The target was the sporulation inhibitor of replication protein SirA, from Bacillales.

Target sequence: MIVKELYMDCFRYEESSLAHYIYHLLAEKKISLEDNFSIKDLDRADHQKVKELIQNNVLGFHKVSIFSLKMNQKDFVFIFAANDREAIQFYTNTFHQNPLNCHEYSLDYQLDRGNGVIAFRDMRKEFKSFPAIAGFCERER

Starting minibinder sequence: DRMTEEEAIEILRNFLRNFGFEISEELLRQFLNFLRKKFQKRPGESFRVVFAKGMYIEFFPDGSLRVVVKIGTREMLRGFLRFLLMFKRQ

Structure prediction before any mutation:
């Protein structure tokens, strides 16, 4: 797969981590756009530099994360928001109660929507504005 | 449909080879162990890691796996690489 095609796909489909890895490798001239991309190229990256690029969002991707907010002993709601304070504020405005806790989840966690399982990263693409409710779940023993 | 870790690794290596990517068995084993530790919700329960529509790995408490990937797509590759990069950044 050509580096250019993979890189353009990252912008089209909002794949921040991979885009910043490719950006870093291009900037350090370890790959070029015309090369075939190799998984070995990832081992040539300075992972700490790439982590900083992602955290600073140098490439300008969405800064919306996913938060799990505990409603009661067994029920949780997932909310897309920029940070935990926004997620909690949105929850409180929506449900008129404070959540019992709030934890950031990876966008790569999956939610079963009855018609299939989808990662929050892909689900986020379905929304036009944030904050937003992604879904509900129930945890049982 | 359940398989050993060695069988799962070979399926994943073949999936990546369809895109011209090579990955060592040891790196894949470390990656699978990372996924198990990061996404396991409760001891004794199976769980799934979904890379894209039509591609997932199910992890069972006995150490066996189920790998589903019928036709490798660029969406599946991007999903897989997203998780691999999470592992690389830890």
């Amino acid at each position: 797969m050509i580096v250019k095609e993979l890189y353009m796909d990252c912008f089209r489909y909002e794949e921040s981590s991979l885009a910043h890895y490719i950006y870093h490798l291009l900037a350090e001239k370890k790959i070029s756009l015309e090369d075939n991309f190799s998984i070995k190229d990832l081992d040539r990256a300075d992972h700490q530099k790439v982590k900083e690029l992602i955290q600073n969002n140098v490439l300008g991707f969405h800064k919306v994360s996913i938060f799990s907010l505990k409603m009661n002993q067994k029920d949780f709601v997932f909310i897309f928001a920029a940070n935990d304070r926004e997620a909690i504020q949105f929850y409180t405005n929506t449900f008129h109660q404070n959540p019992l806790n709030c934890h950031e989840y990876s966008l790569d966690y999956q939610l079963d929507r009855g018609n299939g399982v989808i990662a929050f990263r892909d689900m986020r693409k379905e929304f036009k504005s944030f904050p937003a409710i992604a879904g509900f779940c129930e945890r049982e023993r | 449909d359940r398989m050993t870790e060695e069988e799962a690794i070979e399926i994943l290596r073949n999936f990546l080879r369809n895109f011209g990517f090579e990955i060592s068995e040891e790196l894949l084993r470390q990656f699978l162990n990372f996924l198990r530790k990061k996404f396991q919700k409760r001891p004794g329960e199976s769980f799934r890691v979904v890379f894209a529509k039509g591609m997932y790995i199910e992890f069972f408490p006995d150490g066996s796996l189920r790998v589903v990937v019928k036709i490798g797509t660029r969406e599946m590759l991007r999903g897989f690489l997203r998780f691999l990069l999470m592992f690389k950044r830890q």

All structures and outcomes were computed rather than measured, by comparing predicted interfaces.

The first mutant, p.Phe21Met, was predicted to outperform the starting design by a large margin. In a binder loop, Phe21 had rested against target Phe37, Ser38 and Ile39, and methionine kept Phe37 and Ile39. The pose shifted: binder Leu16 left target Ile39, and binder Arg74 gained a salt bridge to target Glu5. The flexible side chain may have let the binder settle more favorably. The edit was kept.

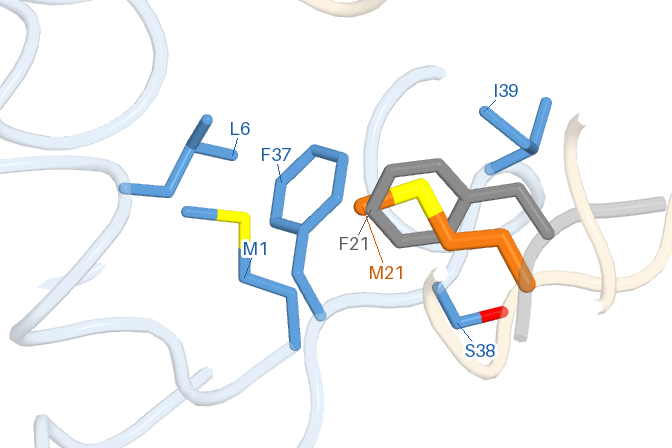
The p.Phe21Met site beside target Phe37, Ser38 and Ile39, with the old side chain gray, the new one orange and target residues blue. The close-ups each come from a single predicted structure, whose polar contacts are dashed; the description keeps to bonds found in a majority of the models.

For p.Leu81Ile, predicted affinity was lower than for the best design so far. In binder helix 3, Leu81 had touched target Leu6 and Leu18, whereas isoleucine reached only Leu18. Since both side chains are nonpolar and equal in size, the position of the branch probably mattered.

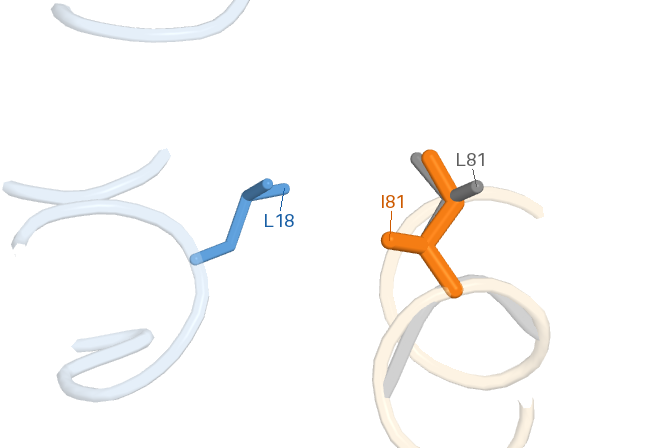
The p.Leu81Ile site with target Leu18, the old binder overlaid on the new pose.

Carrying p.Leu81Tyr, the binder was predicted to bind far worse than the best design so far. It could not be placed reliably, so its contacts were unknown. A large ring with a polar hydroxyl may not have fitted where leucine had met target Leu6 and Leu18.

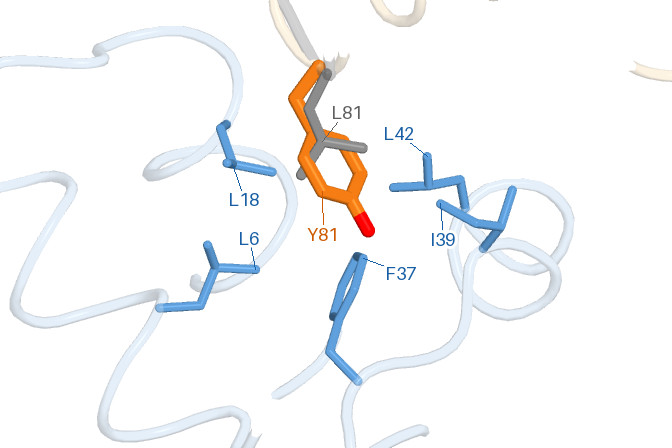
The p.Leu81Tyr mutant overlaid on the earlier pose, near target Leu6, Leu18 and Ile39.

Given p.Leu84Val, binding was expected to diminish. Leu84 in binder helix 3 had leaned on target Ile39, but the shorter valine only grazed Ile39 and Leu42, suggesting insufficient reach. Binder Leu16 and Leu81 gained contact with Ile39 while binder Met21 lost it, and the bridge from binder Arg74 to target Glu5 disappeared.

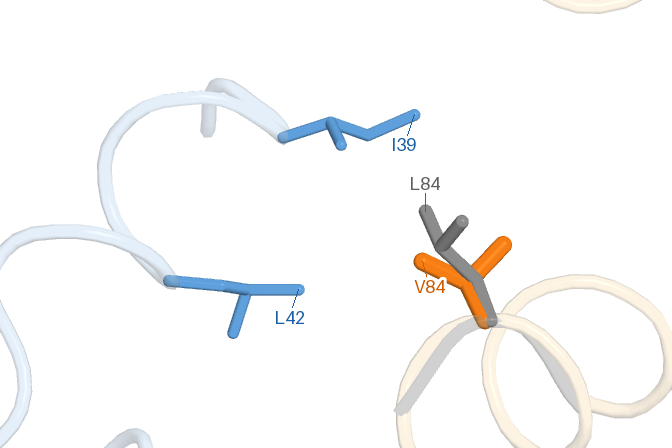
The p.Leu84Val site with target Ile39 and Leu42, the old binder overlaid on the new pose.

The p.Arg89Leu mutant outperformed the best design so far in the prediction. Near the end of binder helix 3, arginine had touched target Tyr21. Leucine kept that contact and added target His47, Val50 and Lys51, including a backbone hydrogen bond to Lys51, so this patch apparently suited a nonpolar side chain. The pose shifted, bringing binder Leu84 onto target Leu42 and binder Arg82 against target Glu15, though also near the like-charged target Arg121. The edit was carried forward.

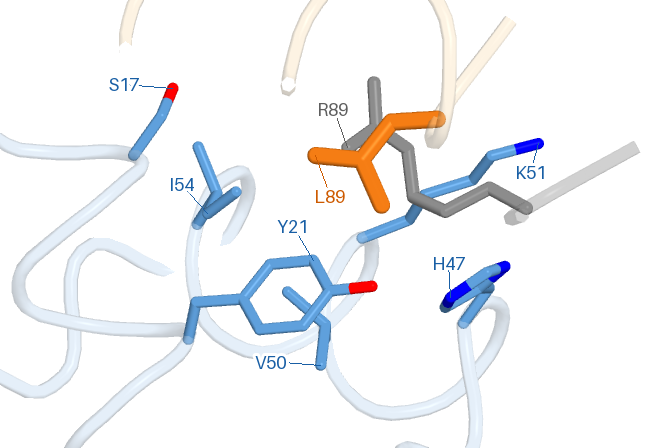
The p.Arg89Leu site with target Tyr21, His47, Val50 and Lys51.

For p.Ile23Met, predicted affinity was similar to that of the best design so far. Either side chain at this binder loop position offered a nonpolar surface to target Ile39. A new contact between binder Val50 and target Gln110 brought no evident benefit, and isoleucine stayed.

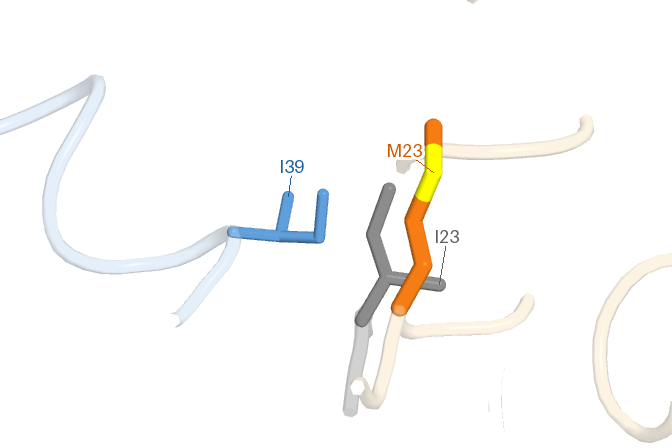
The p.Ile23Met site beside target Ile39.

Carrying p.Arg78Phe, the binder was predicted to bind worse. In binder helix 3, Arg78 had lain against target Asp9, Tyr13 and Glu15, forming a salt bridge with Asp9. Phenylalanine gave up the bridge and additionally reached target Leu6 and Leu18, both of which binder Leu81 lost. The ring may thus have displaced a useful neighbor.

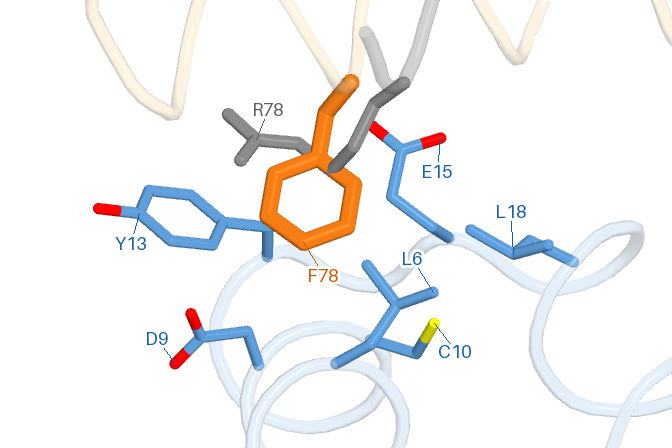
The p.Arg78Phe site among target Leu6, Asp9, Tyr13, Glu15 and Leu18.

Given p.Arg78Val, binding was expected to improve on the best design so far. Valine also gave up the salt bridge, touching only target Asp9 and Glu15. Binder Arg74, Glu75 and Leu77 gained packing against target Asp9, Tyr13 and Met1, respectively. Farther along, binder Leu85 lost target Leu42, and binder Leu89 lost target Tyr21 and Val50. A compact residue may have let the early part of the helix sit closer. The edit was kept.

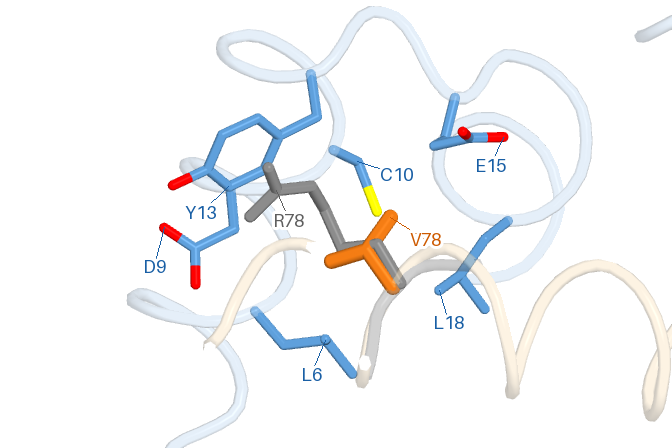
The p.Arg78Val site with target Asp9, Tyr13 and Glu15, the old binder overlaid on the new pose.

The p.Arg82Tyr mutant was predicted to fall far short of the best design so far. Arg82 in binder helix 3 had formed a salt bridge with target Glu15, which neutral tyrosine could not replace. That loss was a plausible cause, although no dependable pose emerged to confirm it.

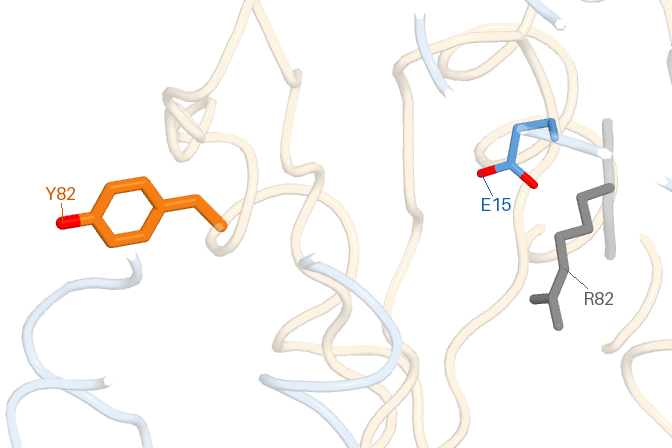
The p.Arg82Tyr mutant overlaid on the earlier pose, beside target Glu15.

For p.Val78His, predicted affinity was lower. Histidine retained valine's partners, target Asp9 and Glu15, added target Leu6, Cys10 and Tyr13, and hydrogen-bonded to Asp9. Despite some gains elsewhere, binder Leu77, Leu81 and Leu84 lost target Met1, Leu6 and Leu42, respectively. As with phenylalanine, a ring seemed to gain contacts at its neighbors' expense.

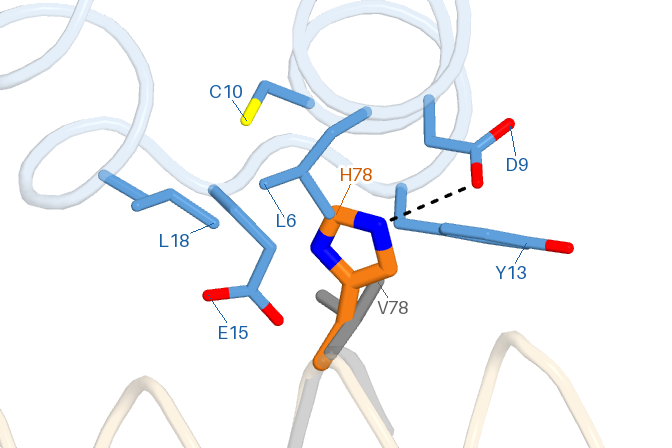
The p.Val78His site with target Leu6, Asp9, Cys10 and Tyr13, the old binder overlaid on the new pose.

Carrying p.Leu77Ile, the binder was predicted to bind far worse. Leu77 in binder helix 3 had touched target Met1, and the mutant had no trustworthy placement. Branching next to the backbone may have fitted poorly, but the known contact did not explain so large an effect.

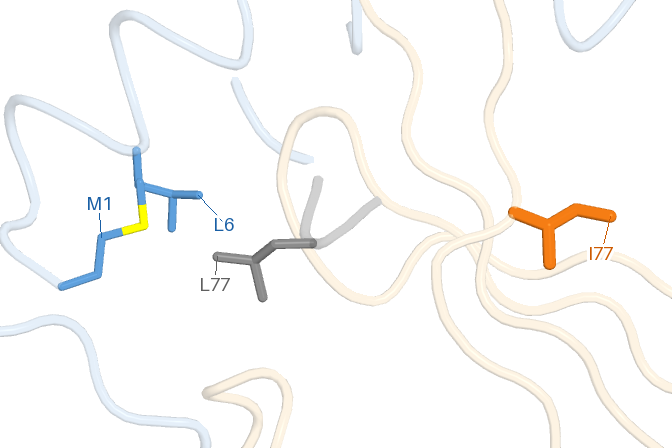
The p.Leu77Ile mutant overlaid on the earlier pose, near target Met1 and Leu6.

Given p.Leu81Val, binding was expected to diminish sharply. The mutant's pose was uncertain, but valine was probably too short to span target Leu6 and Leu18 as leucine had. Together with isoleucine and tyrosine, it suggested a narrow tolerance for shape here.

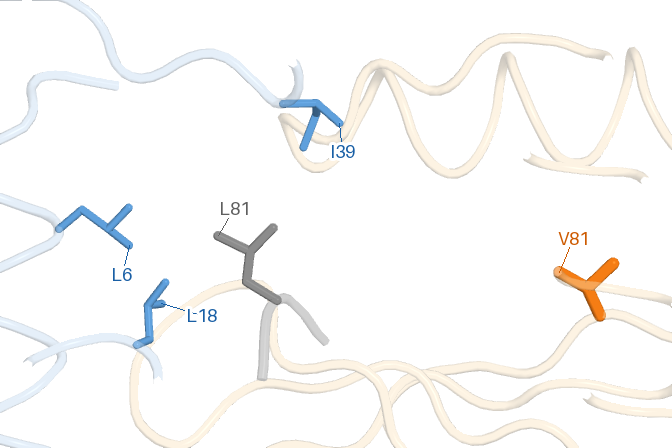
The p.Leu81Val mutant overlaid on the earlier pose, near target Leu6, Leu18 and Ile39.

The p.Leu89Asn mutant was predicted to underperform the best design so far. Leucine had rested on target His47 and made a backbone hydrogen bond to target Lys51. Asparagine exchanged these for a hydrogen bond to His47, while binder Lys88 lost its backbone hydrogen bond to that residue. The new polar contact apparently did not repay the losses.

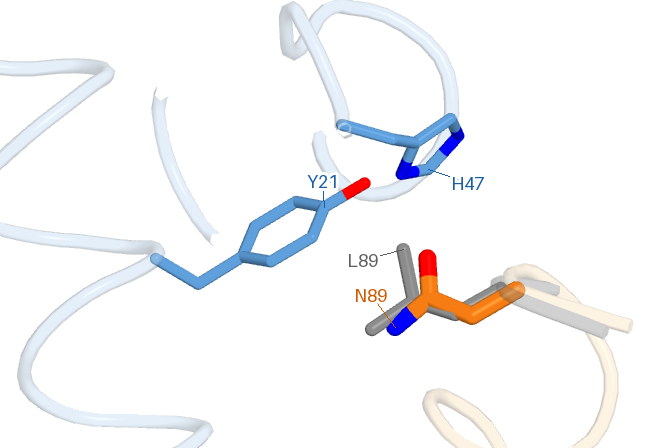
The p.Leu89Asn site with target Tyr21 and His47, the old binder overlaid on the new pose.

For p.Leu84Glu, predicted affinity was far lower. Leucine had lain against target Ile39 and Leu42, and no reliable complex was obtained with glutamate. Burying a charge against these nonpolar residues would probably have been costly.

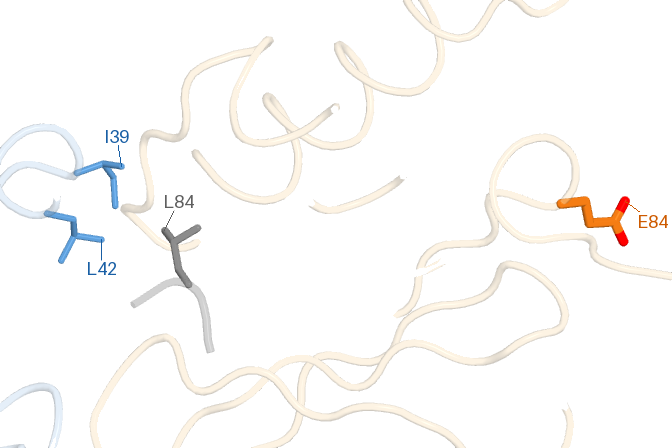
The p.Leu84Glu mutant overlaid on the earlier pose, near target Ile39 and Leu42.

Carrying p.Val78Pro, the binder was predicted to bind far worse. Proline kept target Glu15 but traded target Asp9 for Leu6. Binder Leu77 also reached Leu6, while binder Arg74 lost target Met1. Although compact, proline lacks the backbone amide hydrogen used in helical bonding and may have distorted helix 3.

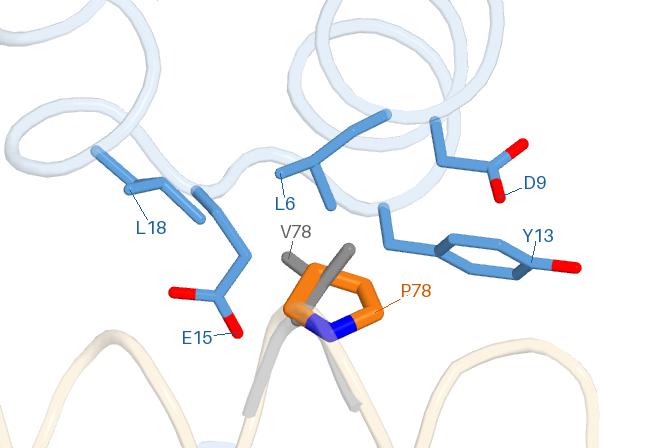
The p.Val78Pro site with target Leu6, Asp9 and Glu15, the old binder overlaid on the new pose.

Given p.Leu89Met, binding was expected to be essentially unaltered. Methionine preserved leucine's contact with target His47 and backbone hydrogen bond to target Lys51, and added packing against target Tyr21, Val50 and Lys51. The wider contact gave no clear advantage, and leucine stayed.

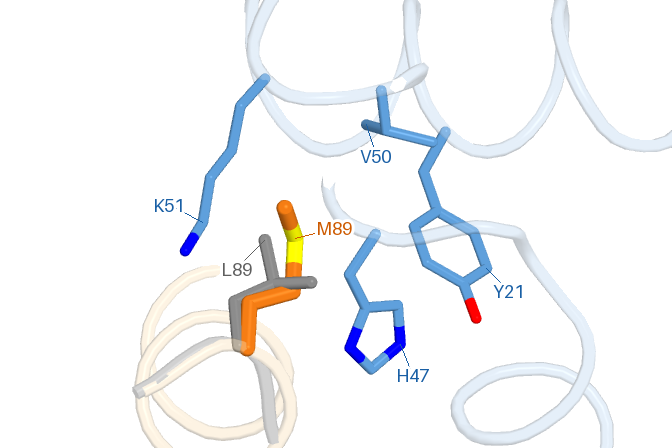
The p.Leu89Met site with target Tyr21, His47, Val50 and Lys51, the old binder overlaid on the new pose.

The best design overall combined p.Phe21Met, p.Arg78Val and p.Arg89Leu. It was predicted to bind far better than the start, and its interface was modelled with confidence.

Final sequence: DRMTEEEAIEILRNFLRNFGMEISEELLRQFLNFLRKKFQKRPGESFRVVFAKGMYIEFFPDGSLRVVVKIGTREMLVGFLRFLLMFKLQ

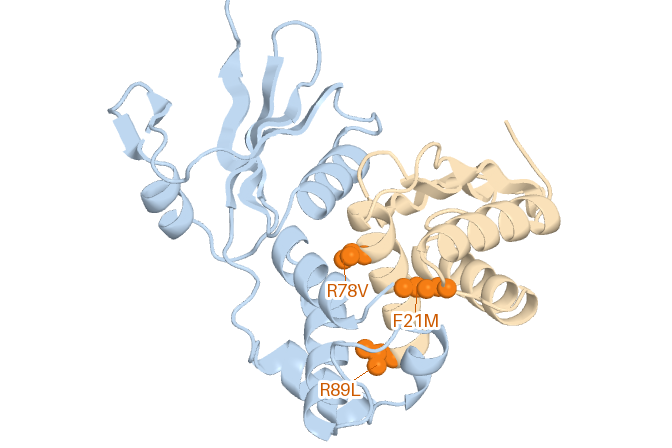
The final complex, with the target pale blue, the binder pale orange and the side chains that differ from the start as orange spheres.

Against SirA, the predictions favored an interface carried mainly by binder helix 3, with leucines at 77, 81 and 84 meeting target Met1, Leu6 and Leu18, and Ile39 and Leu42, respectively. Binder Leu85, which was never varied, extended this face to target Ser17, Leu18 and Tyr21. Binder Arg74 paired with target Glu5 and Asp9, binder Arg82 with target Glu15, and binder Lys88 with target Asp43, although only Arg82 was tested. The predictions also favored compact valine at binder position 78, leucine or methionine at 89 and, in the loop facing target Ile39, methionine over phenylalanine at 21 and either isoleucine or methionine at 23. They disfavored isoleucine at 77, rings or proline at 78, β-branched or aromatic residues at 81, tyrosine in place of the charge at 82, a shorter or acidic residue at 84, and polar side chains at 89.